The target, a bacterial EVE domain-containing protein: MNQIWLFKTEPDSFSLQDLQRASGQTTGWDGVRNFQARNRLRDEIQQGDRVLIYHSSCAQPAIVGEAEVVSAPYPDPSQFDHQHAGHDPRSQPDEPRWYQVDVRFLNAFANPLTLSAIKQHPEFADMELVIRPRLSIQKISDRQYQQILQLCTPQPAPA

The starting minibinder, 91 residues long: MSLDEKPRASSEDSPDRAIERRVRRARREGRNSPEDVREVVEEVAEELKREYEGESEEMKRATVEAIEYILRRAGGFSEEIIEAVREVFER

Here is the predicted structure of the unmutated complex.
Amino acid sequence: MNQIWLFKTEPDSFSLQDLQRASGQTTGWDGVRNFQARNRLRDEIQQGDRVLIYHSSCAQPAIVGEAEVVSAPYPDPSQFDHQHAGHDPRSQPDEPRWYQVDVRFLNAFANPLTLSAIKQHPEFADMELVIRPRLSIQKISDRQYQQILQLCTPQPAPA
Amino acid sequence: MSLDEKPRASSEDSPDRAIERRVRRARREGRNSPEDVREVVEEVAEELKREYEGESEEMKRATVEAIEYILRRAGGFSEEIIEAVREVFER
């Protein structure tokens, strides 16, 4: 069964548009250094799962589009690179601490759903984006996903 | 494997980065004394402790170790201030 996740990125570092322009419209989602988020990547996320891309730490934080998980979890190579900010000297190649998955671009929303709009909708009060605002790999329920899609797509003319 | 050096994941949930950013902001605002920096570190550590409430002791210890490593690498933090993070988590 396909699950829905929300992945946070800082668009000055890597935006949805960067994903769209990447080779094969695909990237390894590296740089997770929170153990709660790591456990989700390593233990819960599955190939075929849907990902909402959230732009954080910017002028208008928002859900901006969708991607698909296209790999099993595997070690994040930056943990072994002494020159990378993500280097972790306690990580061993046979006991890696940090994981990533590959994601492929699916869709850019015509109407990004801003954090401020999310906070104004009572149906999102239990959404992890509201109650666990710092976590960078979050779960989205099927109901929340359908409501997000309704808000992010162009609406037909009012009856 | 990507050759791109920029991380894709947001770092806002990286506990070590939270402390580093908060201290850097406090220093820009004129809070530069060792006591000011310790106070800021302890405030953020308490916030992180609450976020990790209910996680395993192994995960808490691994998180503290990661924070200590990054703060030592960043420089500008005395060992007493770095040890304060562990003390908060162990309370």

At the site, the binder's loop from Arg8 to Asp13 runs past target Lys8, Glu10, Asp30, Asn34 and Ser136. The binder's second helix meets target Gln36 and Arg134, and its third covers target Phe35 and Pro89. All structures and outcomes here are computed, not measured. Each variant is built on the running best, initially the starting design, and compared with it.

Arginine in place of binder Glu42 would seem to leave predicted affinity where it was. Neither side chain makes steady contact with the target from this second-helix position, which probably explains why reversing the charge matters so little.

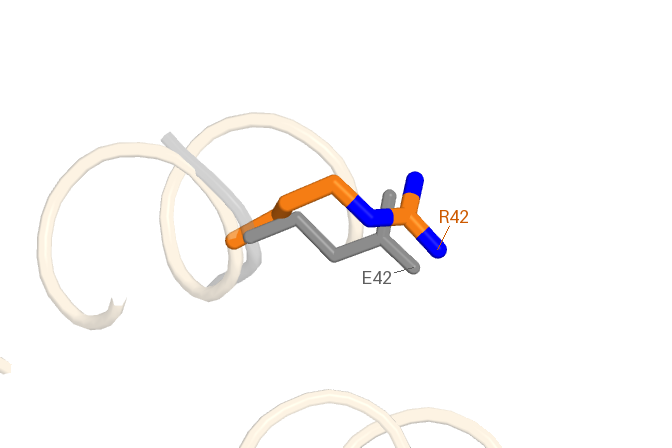
Arginine (orange) in place of binder Glu42 (gray), with no target residue near enough to appear in blue. Here and below, any dashes link polar atoms that lie close in one sampled model; a bond that most other predictions lack is treated as absent in the text.

With leucine in place of Ser10 and glutamine in place of Ser14 in the binder's loop, predicted binding is reduced. Ser10 hydrogen bonds to target Glu10 and Ser56, whereas Ser14 only grazes target Arg33. Losing the small hydroxyl side chain at position 10 is the likelier cause, but the variant cannot be placed reliably on the target, and neither edit is tested alone.

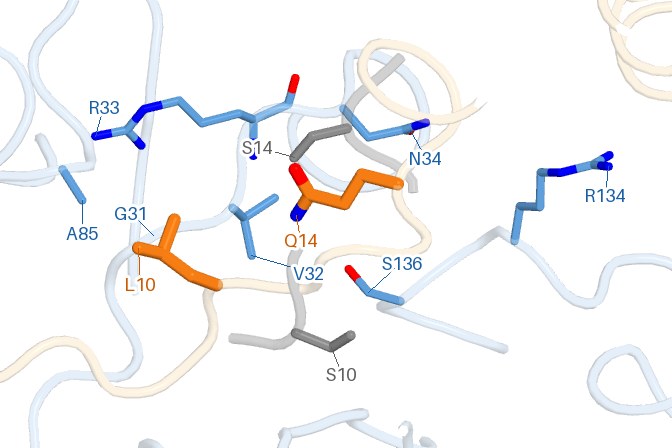
Leucine and glutamine in place of binder Ser10 and Ser14, with target Arg33, Asn34 and Ser136.

Leucine in place of binder Lys6 is predicted to be neutral for binding. Both residues rest against target Ser13, suggesting that this loop contact needs no positive charge.

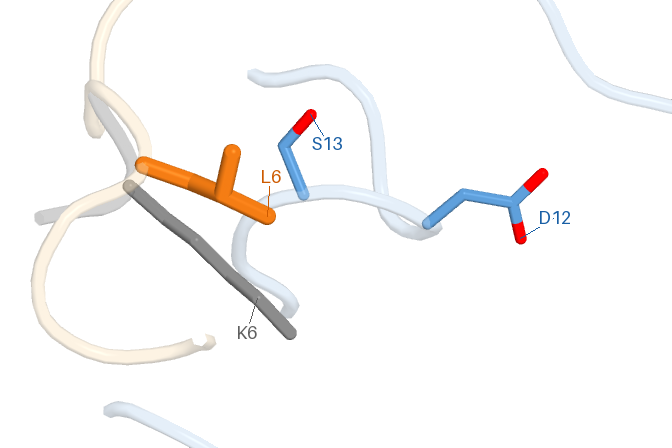
Leucine in place of binder Lys6, with target Asp12 and Ser13.

For this binder, aspartate in place of Glu12 together with alanine in place of Glu51 hinders modelled binding. The loop's Glu12 forms a salt bridge with target Lys8, and the second helix's Glu51 with target Arg134. Shortening one acid and removing the other may disrupt both pairings, though the new binding arrangement is too uncertain to tell.

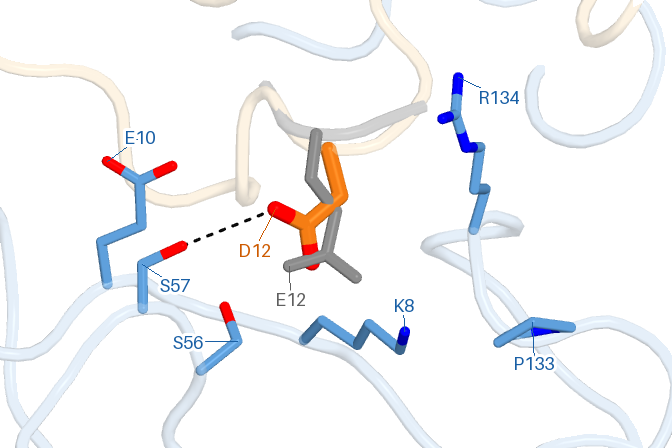
Aspartate in place of binder Glu12, with target Lys8, Ser56 and Arg134.

It would seem that glutamine in place of Met59 and glutamate in place of Ala62, on the binder's third helix, leave computed affinity unchanged. Both positions still lie against target Phe35, and Glu62 adds a salt bridge to target Arg97 and a backbone hydrogen bond with target Arg90. Binder Tyr52, however, stops packing against target Gln36, so gains and losses may cancel.

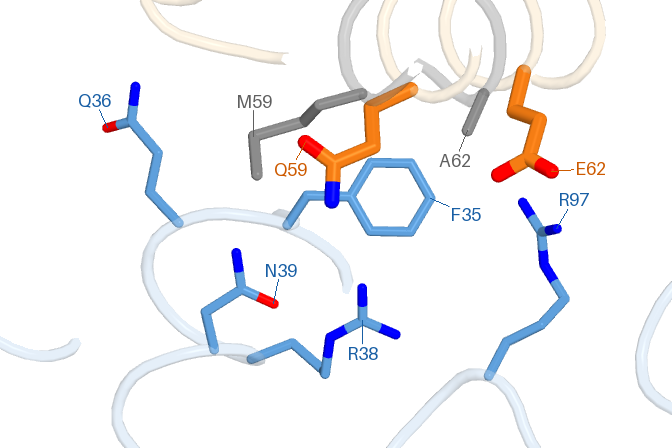
Glutamine and glutamate in place of binder Met59 and Ala62, with target Phe35 and Arg97.

Once the binder has phenylalanine in place of Ala18 and aspartate in place of Ala62, predicted binding is enhanced. On the first helix, Ala18 hardly reaches target Arg134, while the new ring packs against it; Asp62 keeps the contact with target Phe35. An aromatic face suits arginine's flat, charged end and may explain the gain, but either edit could contribute. Both are carried forward in the new running best.

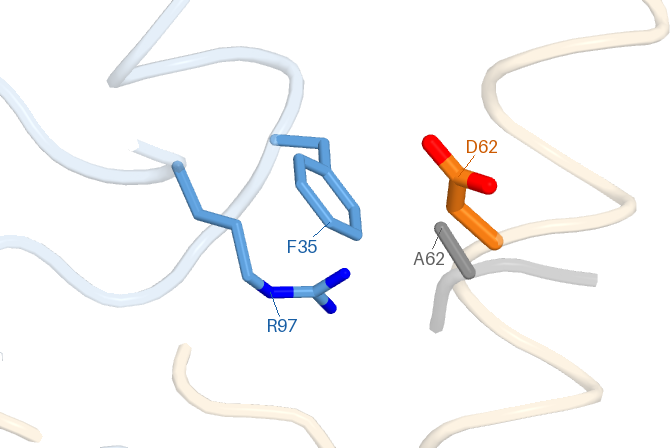
Aspartate in place of binder Ala62, with target Phe35 and Arg97.

Leucine in place of binder Asp16 is expected to be neutral for binding. This first-helix position has no lasting target contact before or after, so the added hydrophobic surface apparently finds no partner.

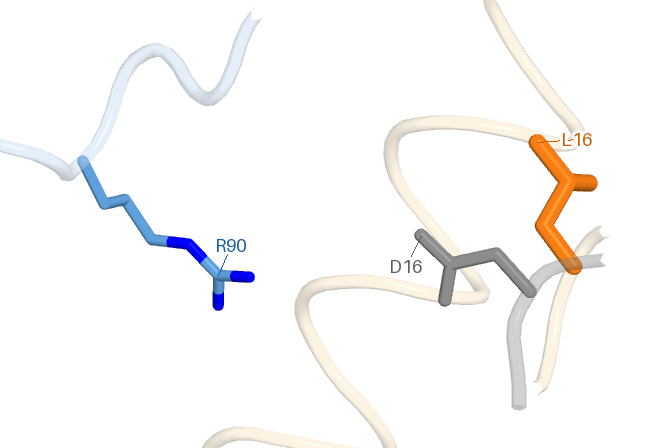
Leucine in place of binder Asp16, with target Arg90.

In this binder, tyrosine in place of Asp13 with tryptophan in place of Arg17 is predicted to hinder binding. Asp13 nestles among target Asn34, Arg134, Leu135 and Ser136, hydrogen bonding to the serine's backbone and side chain; tyrosine keeps only the contact with Arg134. On the first helix, tryptophan gives up Arg17's hydrogen bond to the backbone of target Ala85. Binder Glu12 also loses its salt bridge to target Lys8, suggesting that the bulky pair unsettles the loop.

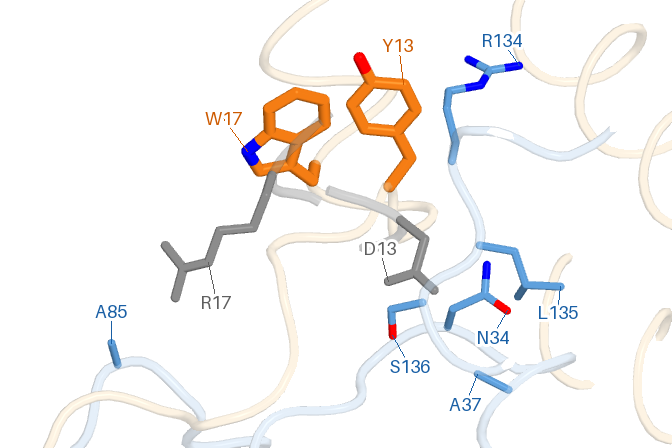
Tyrosine and tryptophan in place of binder Asp13 and Arg17, with target Asn34, Ala85, Arg134 and Ser136.

Tyrosine in place of binder Phe18 appears to leave modelled affinity about level. Either ring leans on target Arg134, and the extra hydroxyl seems to offer little.

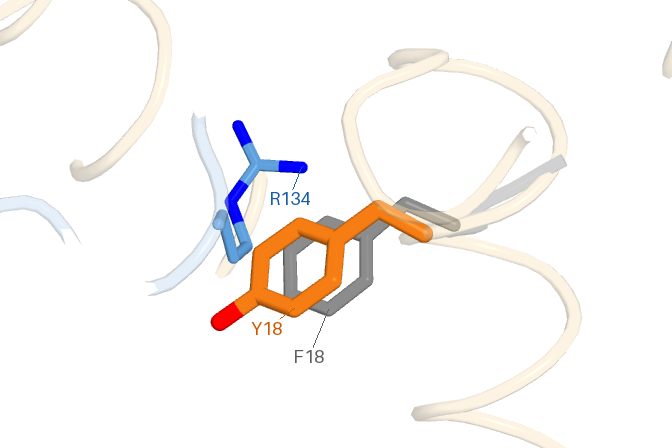
Tyrosine in place of binder Phe18, with target Arg134.

With arginine in place of binder Leu3 and alanine in place of binder Met59, computed binding is essentially unaltered. Loop position 3 has no steady partner in either design. Met59 lies against target Phe35 and Gln36, while alanine merely brushes target Phe35 and Asn39, hinting that the methionine's packing is dispensable.

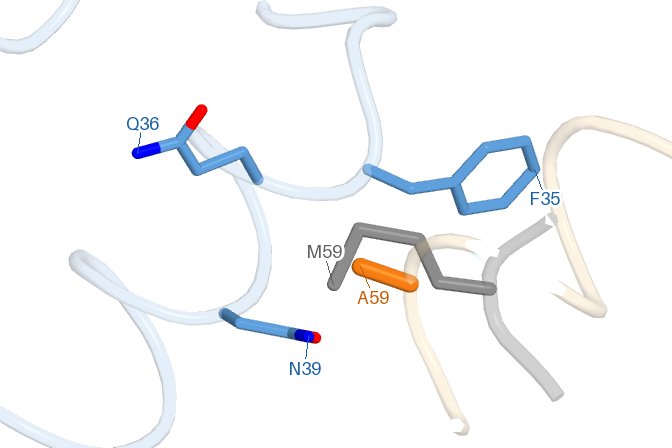
Alanine in place of binder Met59, with target Phe35, Gln36 and Asn39.

Glycine in place of binder Met59 is neutral for predicted binding. Steady contact at this position disappears altogether, and this time no second edit could be compensating. A residue can sit in an interface and still appear to contribute little.

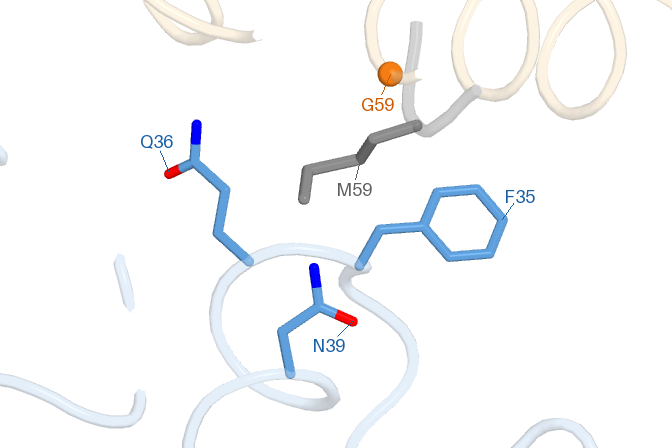
Glycine in place of binder Met59, with target Phe35, Gln36 and Asn39.

In the binder's loop, tyrosine in place of Ser11 with methionine in place of Glu12 hinders computed binding. Position 11 loses its backbone hydrogen bond with target Glu10. Uncharged methionine forfeits Glu12's salt bridge to target Lys8, and hydrogen bonds with target Ser57 and Arg134 go too. Like the earlier aspartate variant, this points toward glutamate at position 12, though both involve a second edit.

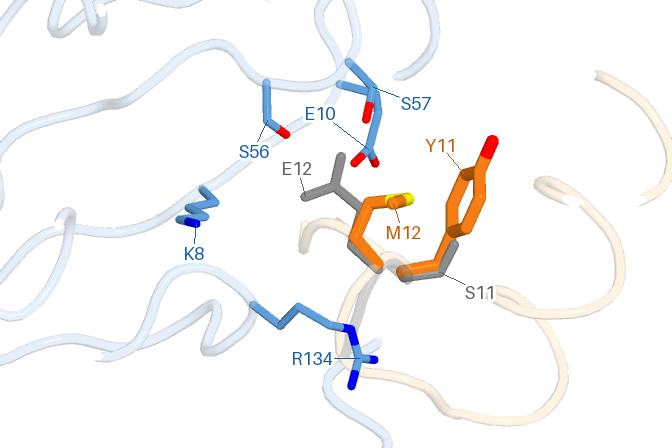
Tyrosine and methionine in place of binder Ser11 and Glu12, with target Lys8, Glu10 and Ser57.

It would seem that asparagine in place of binder Asp13 leaves predicted affinity far lower. No dependable bound structure emerges, so the new contacts are unknown. Asparagine is about aspartate's size but lacks its charge and trades an accepting oxygen for a hydrogen bond donor. The pocket around target Asn34 and Ser136 therefore probably needs the carboxylate itself.

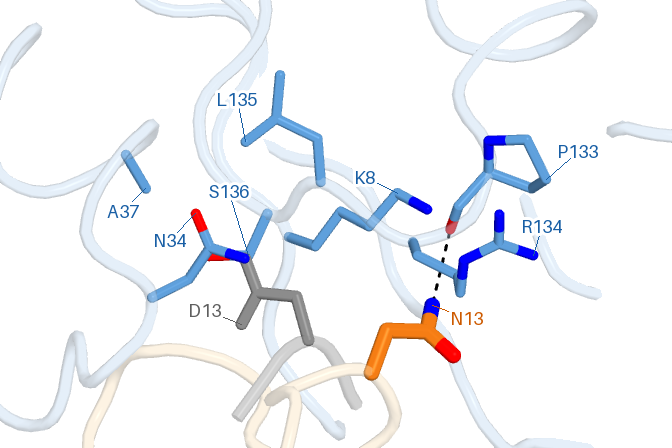
Asparagine in place of binder Asp13, with target Asn34, Leu135 and Ser136.

With tyrosine in place of binder Ala66, predicted binding is greatly enhanced. From the third helix, alanine only skims target Arg90, whereas tyrosine packs against target Arg33, Asp88 and Trp98. Nearby, binder Glu65 gains a salt bridge to target Arg90, and binder Tyr69 gains packing and a hydrogen bond with target His87. The polar-tipped ring plausibly fills vacant space in this aromatic and charged patch and settles the helix. This variant becomes the running best.

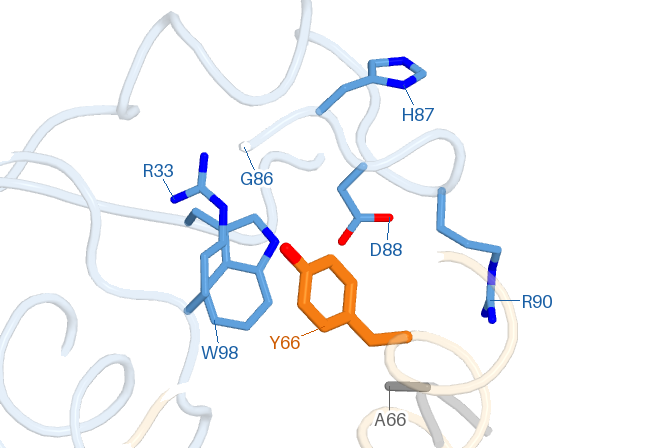
Tyrosine in place of binder Ala66, with target Arg33, Asp88 and Trp98.

Tyrosine in place of binder Glu5, combined with glycine in place of binder Glu29, is modelled as neutral for binding. The loop tyrosine finds new contacts with target His84 and Ala85, while position 29 on the first helix still has no steady partner. The contacts do not explain why the added packing brings no gain.

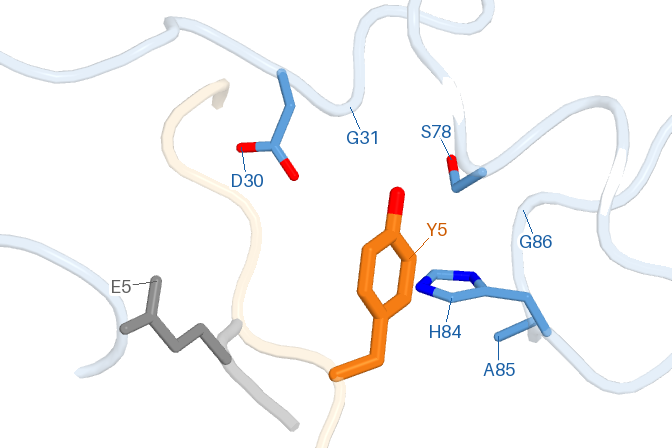
Tyrosine in place of binder Glu5, with target His84 and Ala85 and the old binder overlaid on the new pose.

The best design overall carries phenylalanine in place of Ala18, aspartate in place of Ala62 and tyrosine in place of Ala66. Its interface is confidently modelled, and it is predicted to bind far better than the start.

Its sequence: MSLDEKPRASSEDSPDRFIERRVRRARREGRNSPEDVREVVEEVAEELKREYEGESEEMKRDTVEYIEYILRRAGGFSEEIIEAVREVFER

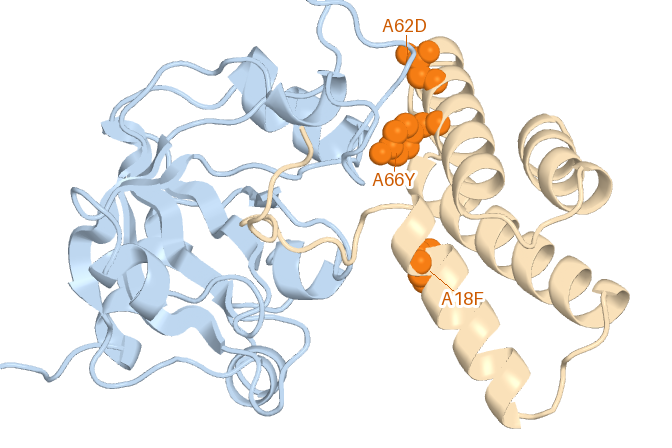
The final complex, with the target pale blue, the binder pale orange and the changed side chains as orange spheres.

Against this target, the predictions favor a polar loop with closely matched side chains. The clearest preference is for binder Asp13 beside target Ser136. Paired edits also support keeping binder Ser10 and Ser11 at target Glu10, binder Glu12 at target Lys8, and binder Glu51 at target Arg134.

On the binder's helices, they favor Tyr66 above all, set against target Arg33, Asp88 and Trp98. An aromatic ring at binder position 18, facing target Arg134, is favored jointly with binder Asp62, which pairs with target Arg97 in the final structure. Binder positions 6 and 59 tolerate the edits tried, and edits away from the interface offer little. What the predictions discourage is adding bulk at binder positions 10 to 13, or shortening or neutralizing the acids there, even with a substitute as similar as asparagine.